Biochemist: The target is an AsnC family transcriptional regulator from Actinomycetes, possibly just one domain of it, and the binder is a nanobody.

Target: MAEALGIAPSTCLERVRALRQRGILTGFHADVDLAAIGRGLQAMIAVRVRPPTRSVIEAFRDFVERMPEVVSVFVLTGPDDFLIHVAVRDTDHLHAVVLDKLTKRPELADVRTSIVFDHRRKRVVRPS

Starting nanobody: QVQLVESGGGSVQAGGSLRLSCAASGSTSGIYGMGWYRQAPGKQRELVAAITSSGKTDYADFVKGRFTISRDNAKNTVYLQMNSLKPEDTAVYYCKAVTFTGGIEEQYRMYWGQGTQVTVSS

Here is the predicted structure of the unmutated complex.
Amino acid sequence: MAEALGIAPSTCLERVRALRQRGILTGFHADVDLAAIGRGLQAMIAVRVRPPTRSVIEAFRDFVERMPEVVSVFVLTGPDDFLIHVAVRDTDHLHAVVLDKLTKRPELADVRTSIVFDHRRKRVVRPS
Amino acid sequence: QVQLVESGGGSVQAGGSLRLSCAASGSTSGIYGMGWYRQAPGKQRELVAAITSSGKTDYADFVKGRFTISRDNAKNTVYLQMNSLKPEDTAVYYCKAVTFTGGIEEQYRMYWGQGTQVTVSS
């Protein structure tokens, strides 16, 4: 990055640190070929918890974030409390994740899964 | 709809045994698995043991071989044999069923019984 911009490496690092301290630059991410790491099947898992209290929501969110299969987590308003994007090997692996990790939790009331046929993410975000 | 009725709870001295039963009724053909959970006062409900329709079992670490889950498919009933009971096993024990519906969108629903009290005296 620094060489592409004609800036000394230490100055580039200082500018990146400033953006992070201001909360504008929140992190760094790589794009991963999920099929290449043996996780070529993506699914969305919709979850409803009971009771939908702040403590239950926060505890379930923290649990899901630690699951290795999870790519991202959305906490929702409406009939579902969570939408969880996962990457797994195949449908048997998806079924095992739901049964072995999710449905065993006492706060879960409903789980629905949908296979992702196409996922596109816009990689350039511009200020408004 | 699935309805679950627990029985077999009660009071017992430490070291004793109890056998819990959970009978399922209603739309039972969709039941994929059943299990036992417990909740002590002031604590969160926790898994004790689970069994699938194919007979695969799973036990919480605190069970340490003291409890055995089993099922009678003809009666749609699961059992929890509880041996070597300790005062810390005192809780309300709940039966849970998980139903599965296949199709374009897979659906899992969870049903609970009313609970049965287990009290273990030191």
């Amino acid at each position: 990055m620094a060489e592409a911009l004609g800036i000394a490496p230490s100055t580039c690092l200082e500018r990146v640190r400033a953006l992070r301290q201001r909360g504008i630059l929140t992190g760094f991410h790589a794009d991963v070929d999920l099929a290449a790491i043996g996780r070529g099947l993506q699914a969305m898992i919709a979850v409803r918890v009971r009771p939908p209290t702040r403590s239950v929501i926060e505890a379930f969110r923290d649990f899901v974030e630690r699951m290795p299969e999870v790519v991202s987590v959305f906490v929702l308003t409406g009939p579902d409390d969570f939408l969880i994007h996962v990457a797994v090997r195949d449908t048997d692996h998806l079924h095992a994740v739901v049964l072995d990790k999710l449905t065993k939790r006492p706060e879960l009331a409903d789980v629905r899964t949908s296979i992702v046929f196409d996922h596109r993410r816009k990689r350039v975000v511009r200020p408004s | 709809q699935v309805q679950l009725v627990e029985s077999g709870g009660g009071s017992v001295q430490a070291g004793g045994s109890l056998r819990l039963s959970c009978a399922a009724s209603g739309s039972t053909s969709g039941i994929y698995g059943m299990g036992w959970y417990r909740q002590a006062p002031g604590k969160q409900r926790e898994l004790v043991a689970a069994i699938t329709s194919s007979g695969k079992t799973d036990y919480a670490d605190f069970v340490k071989g003291r409890f055995t889950i089993s099922r009678d498919n003809a009666k749609n009933t699961v059992y929890l044999q509880m041996n070597s009971l300790k005062p810390e096993d005192t809780a309300v024990y709940y039966c849970k069923a998980v139903t599965f519906t296949g199709g374009i969108e897979e659906q899992y629903r969870m049903y609970w019984g009313q609970g049965t009290q287990v009290t273990v005296s030191s």

Where is the site?

Structural biologist: It runs from a target helix carrying H95 to D100, through a loop containing T103 to L108, into a strand from A109 to I115. Numbering is sequential along each chain, with no antibody scheme. All structures and binding outcomes here are computed, and none is measured. Each trial mutates the best design so far, the parent, and is compared with it.

Biochemist: Is D58E, in the binder's CDR2, expected to keep, gain or lose binding?

Structural biologist: Likely to keep it. Both acids lie against target K104 and form a salt bridge with it, so the extra length seems tolerated. The parent stays.

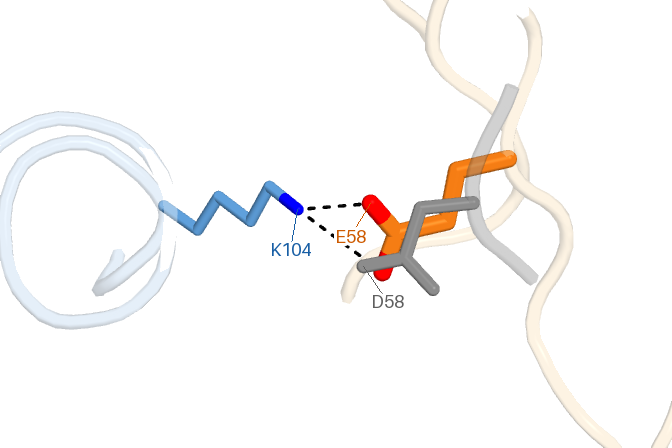
D58E beside target K104, with the old side chain gray, the new one orange and target residues blue. Only one of the repeated predictions is pictured each time, with dashes for its possible hydrogen bonds; a bond that most other predictions lack is treated as absent in the text.

Biochemist: Does E106Q, in CDR3, improve binding, or is it a liability?

Structural biologist: Neither; it's predicted to be neutral, and is not kept. The backbone pairing with target T113 persists. Glutamine adds a hydrogen bond to that threonine, while binder E105 stops packing against target R112, perhaps offsetting it.

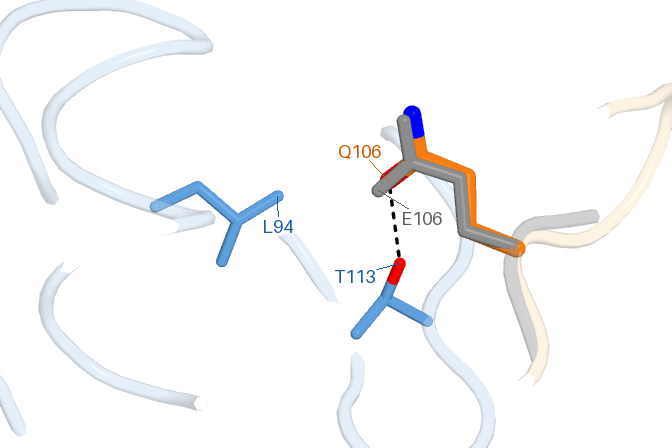
E106Q with target L94 and T113.

Biochemist: Would G33A, in CDR1, hurt how this binder sticks?

Structural biologist: No, it's predicted to help, and this becomes the parent. Neither residue touches the target steadily, so contacts don't explain it. Alanine may restrain a backbone that glycine leaves flexible.

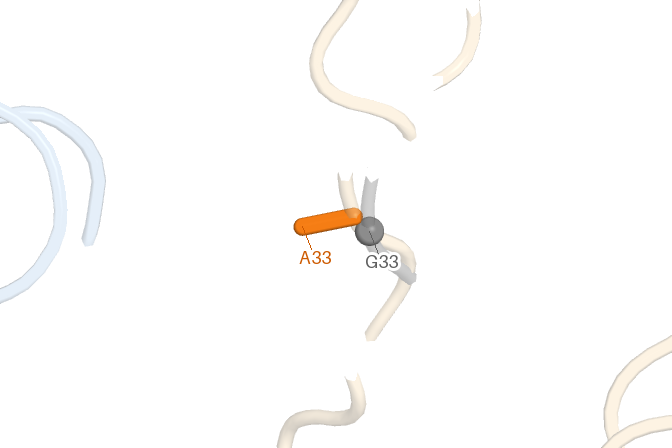
G33A, with no target residue close enough to draw.

Biochemist: Would D58Y be considered an affinity-maturing mutation?

Structural biologist: No, it erodes predicted affinity and is dropped. Tyrosine still rests against target K104 but cannot form the salt bridge. Since glutamate is tolerated, negative charge seems to be what matters here.

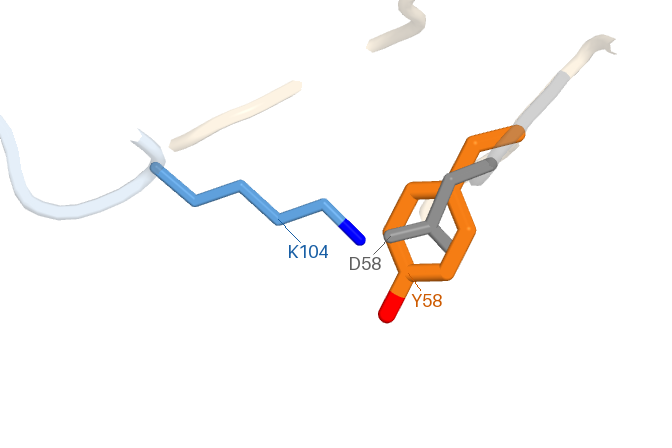
D58Y beside target K104.

Biochemist: How would you categorise R109K, in CDR3?

Structural biologist: Affinity-neutral in the prediction, so the parent stays. Arginine forms a salt bridge with target D110, whereas lysine only grazes target A109 and D110. That bridge appears dispensable, at least while the positive charge remains.

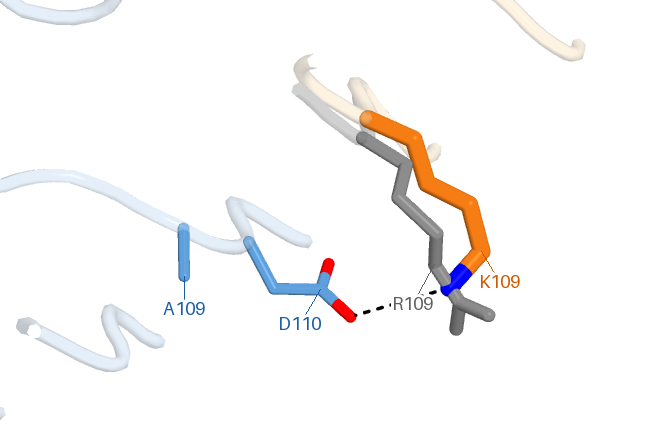
R109K with target A109 and D110.

Biochemist: Assume Y32H in CDR1 and M110L in CDR3 are introduced. Is binding predicted to drop?

Structural biologist: Yes, and the pair is discarded. Histidine keeps tyrosine's contact with target L99 and adds a hydrogen bond to target H95. Leucine still meets target T103 and L108, but loses methionine's contacts with target A109 and D110, including the backbone pairing with A109. Its branched shape may fit the strand less well, though neither mutation is isolated.

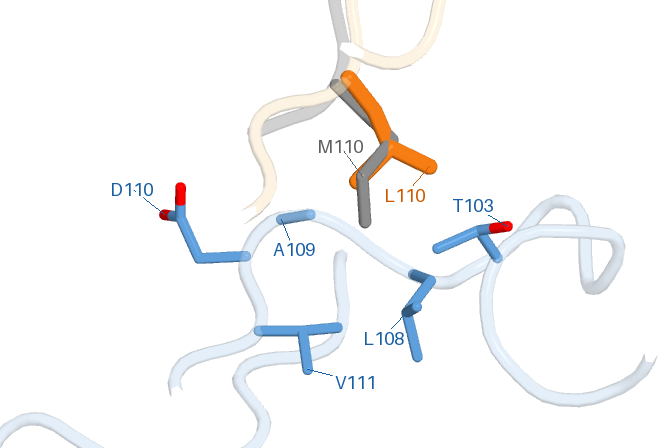
M110L with target T103, L108, A109, D110 and V111.

Biochemist: Is G30S in CDR1, with Y108W in CDR3, expected to keep, gain or lose binding?

Structural biologist: Likely to gain it, and both carry forward. Binder position 30 makes no steady target contact either way. Tryptophan gives up tyrosine's hydrogen bond to target H95 but keeps the packing against target H95, V98, L99, T103 and V111, and the backbone pairing with V111. Binder E106 gains hydrogen bonds to target H95 and T113, while binder F100 draws away from H95. A larger ring plausibly suits this mostly hydrophobic patch, but the serine could also contribute.

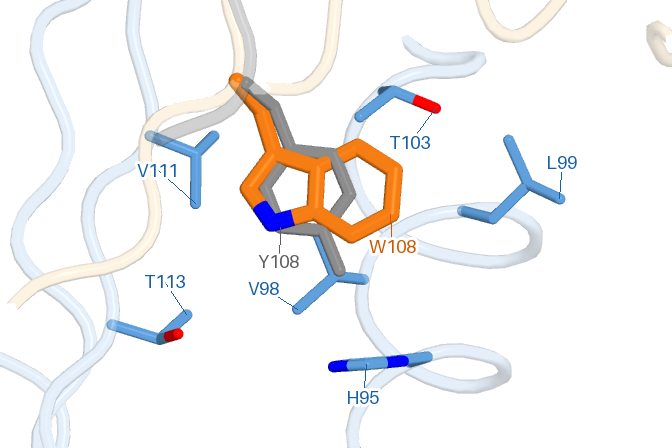
Y108W with target H95, V98, L99, T103, V111 and T113.

Biochemist: On this parent, does E106Q improve binding, or is it a liability?

Structural biologist: It's a predicted liability and is not kept. Glutamine holds on to target T113 but loses glutamate's hydrogen bond and packing with target H95. The earlier parent has no such contact to lose, which may explain why the same mutation is neutral there.

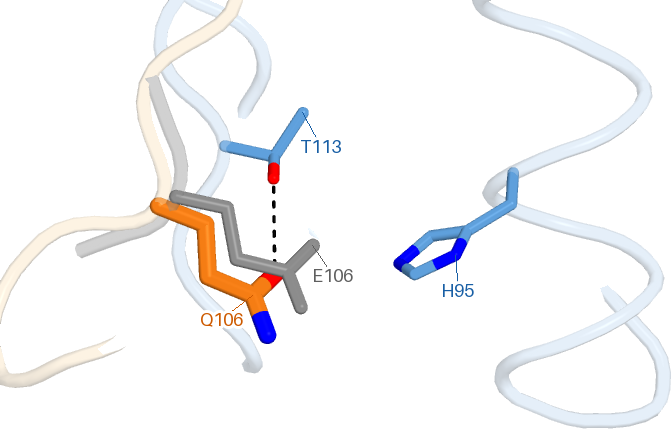
E106Q with target H95 and T113.

Biochemist: Would V98I, F100D and R109I, all in CDR3, hurt binding?

Structural biologist: Yes, they're predicted to hurt badly, so the parent stays. Binder I98 meets target T103 just as valine does. Aspartate loses phenylalanine's faint contact with target H95, and binder I109 touches target D110 without a salt bridge. Binder E106 also loses a hydrogen bond to target T113. Removing a positive charge and adding a negative one may be unfavorable near D110, but the blame can't be divided.

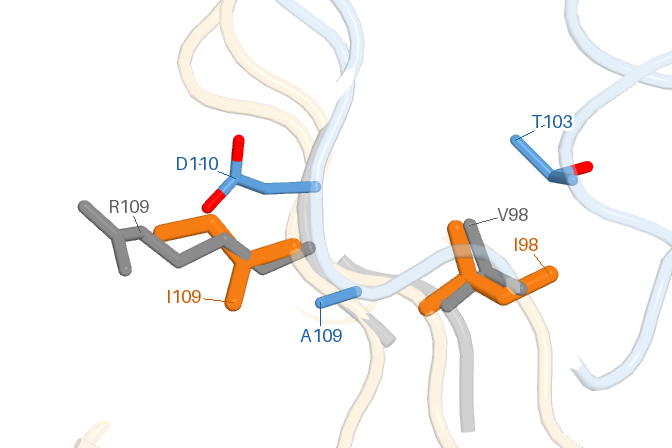
R109I and V98I with target T103, A109 and D110.

Biochemist: Would Y32F with E106S count as affinity-maturing?

Structural biologist: No, predicted affinity erodes, and both are dropped. Phenylalanine retains the contact with target L99. Serine keeps only the backbone pairing with target T113 and no longer reaches target H95, although binder F100 regains that histidine. This resembles the loss with glutamine on this parent, so I suspect the serine, without proof.

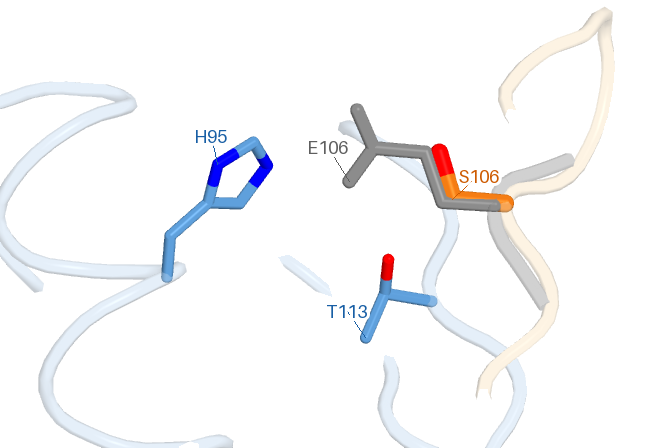
E106S with target H95 and T113.

Biochemist: How would you categorise W108Q with M110R?

Structural biologist: Strongly affinity-reducing in the prediction, and discarded. The variant has no reliable modelled placement, so its contacts can't be read. In the parent, these side chains cover much of the target's helix, loop and strand, and polar or charged replacements probably suit that largely hydrophobic surface poorly.

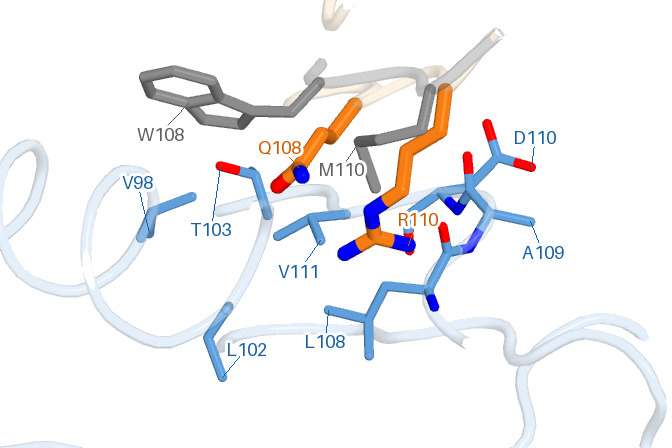
W108Q and M110R laid onto the parent's pose, with target V98, L102, T103, L108, A109, D110 and V111.

Biochemist: Assume Y32W is introduced. Is binding predicted to drop?

Structural biologist: No, it's predicted to stay level, and the parent stays. The larger ring reaches target H95 as well as L99, and binder K56 gains a salt bridge with target D100. However, binder W108 loses target T103, and binder M110 loses its backbone pairing with target A109. These shifts may cancel.

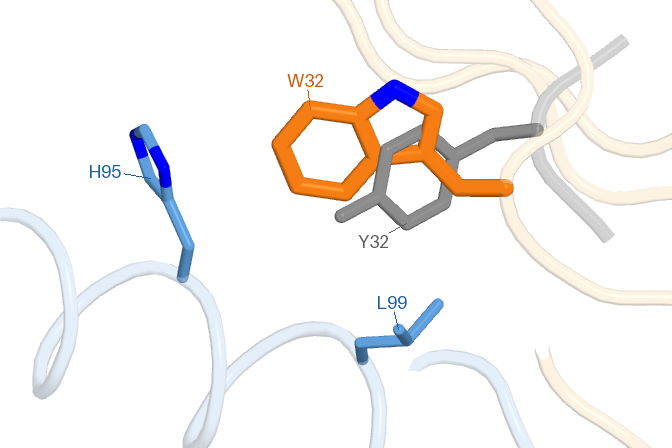
Y32W with target H95 and L99.

Biochemist: Is Y32A expected to keep, gain or lose binding?

Structural biologist: Likely to gain it, and this becomes the parent. Alanine only brushes target L99, where tyrosine packs. Binder W108 again loses target T103, but binder Y37 gains contact with target P106, binder F100 with target H95, and binder K56 bridges to target D100. Unlike with tryptophan, the pairing with target A109 survives. Removing the ring may let the surrounding interface settle.

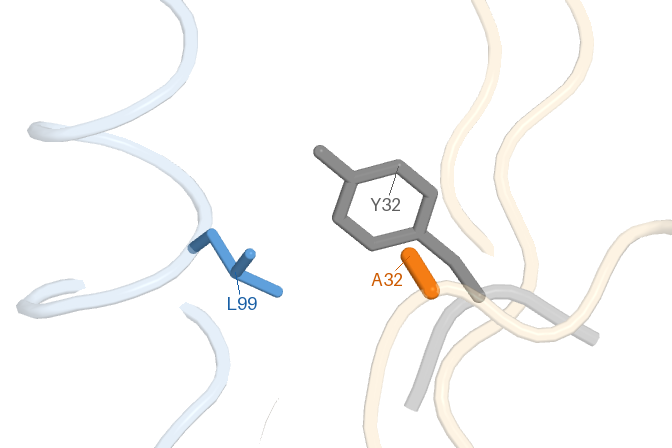
Y32A beside target L99.

Biochemist: Do T52D in CDR2, F100V and E106Q together improve binding, or are they a liability?

Structural biologist: They improve predicted binding, and all carry forward. The mutated residues' own contacts don't explain it. Aspartate replaces a threonine that grazes target L99 and brings like charge near target D100. Valine has less contact with target H95, and glutamine keeps only the backbone pairing with target T113. Elsewhere, binder I104 gains packing against target I115, and binder Q107 a hydrogen bond to the backbone of target V111, though binder M110 leaves target D110. CDR3 may sit better along the strand, but no single mutation earns the credit.

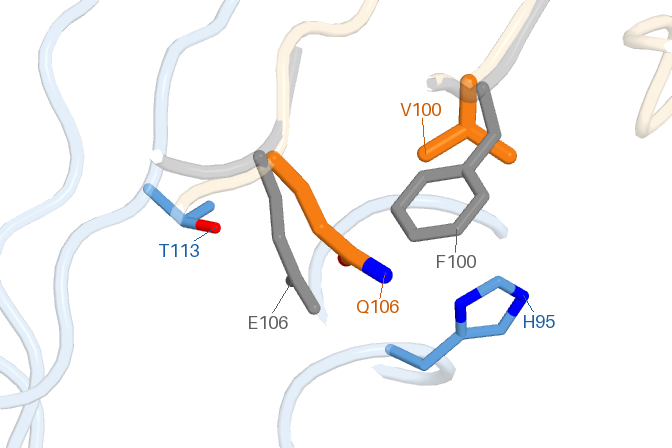
E106Q and F100V with target H95 and T113.

Biochemist: Would K56V in CDR2, with W108T and M110T, hurt binding?

Structural biologist: Yes, they're predicted to hurt greatly, and are dropped. Valine loses the salt bridge with target D100. The threonines keep the backbone pairing with target V111 and A109, but tryptophan's packing disappears, as does methionine's against target T103 and L108. A new hydrogen bond to the backbone of L108 doesn't compensate. Strand pairing alone seems insufficient, although the lost bridge may share the blame.

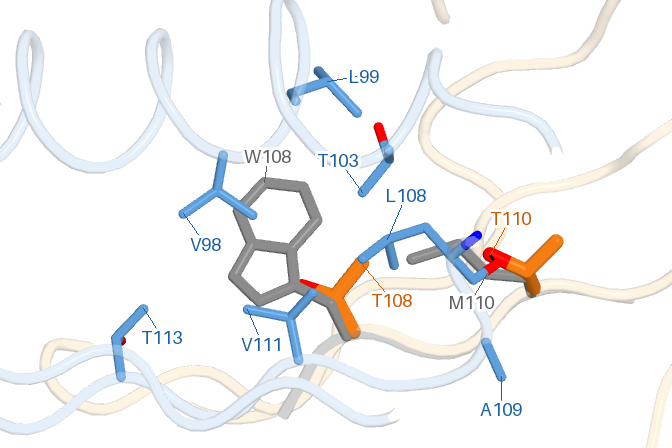
W108T and M110T with target V98, L99, T103, L108, A109, V111 and T113.

Biochemist: Would K96R with I104Q, both in CDR3, be affinity-maturing?

Structural biologist: No, predicted affinity stays flat, so neither is kept. Arginine preserves lysine's hydrogen bonds to the backbone of target T103 and R105 and adds one to target L108. Glutamine only skims target T113 and I115, giving up isoleucine's packing against I115. The effects may offset each other, or both be small.

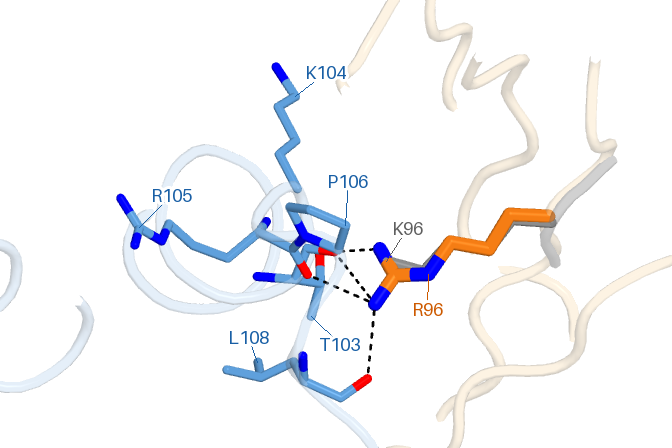
K96R with target T103, K104, R105, P106 and L108.

Biochemist: Which design is best overall?

Structural biologist: The one carrying G30S, Y32A, G33A, T52D, F100V, E106Q and Y108W. It is predicted to bind far better than the start, with a confidently modelled interface.

Final nanobody: QVQLVESGGGSVQAGGSLRLSCAASGSTSSIAAMGWYRQAPGKQRELVAAIDSSGKTDYADFVKGRFTISRDNAKNTVYLQMNSLKPEDTAVYYCKAVTVTGGIEQQWRMYWGQGTQVTVSS

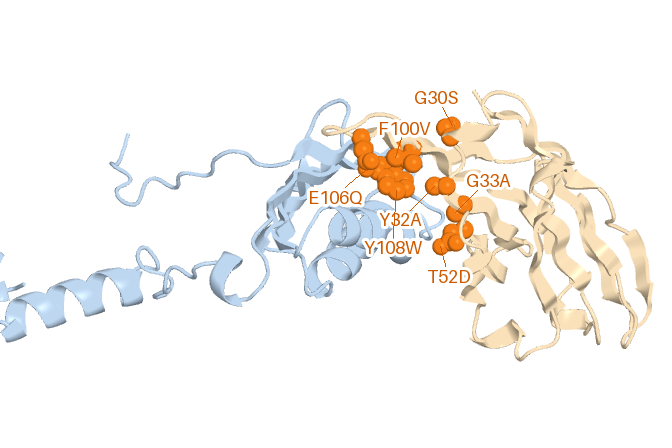
The final complex, with the target pale blue, the binder pale orange and side chains that differ from the start as orange spheres.

Biochemist: So what does this target want from a binder?

Structural biologist: The predictions favor a CDR3 whose backbone pairs with target A109, V111 and T113, with a large aromatic at binder position 108 and methionine at 110 covering the adjacent hydrophobic surface. They favor an acid at binder 58 for target K104, and alanines at binder 32 and 33.

The best model also has binder Y37, R45, L47 and W112 cradling target K104 and P106, and a basic residue at binder 96 bonding to that loop's backbone. Binder K56 and R109 face target D100 and D110. The preference at binder 106 depends on its surroundings.

The predictions argue against removing the charge at binder 58, and against replacing both 108 and 110 with small or polar residues. Stripping the charge from binder 56 or 109 also warrants caution, though that evidence comes only from combined mutations.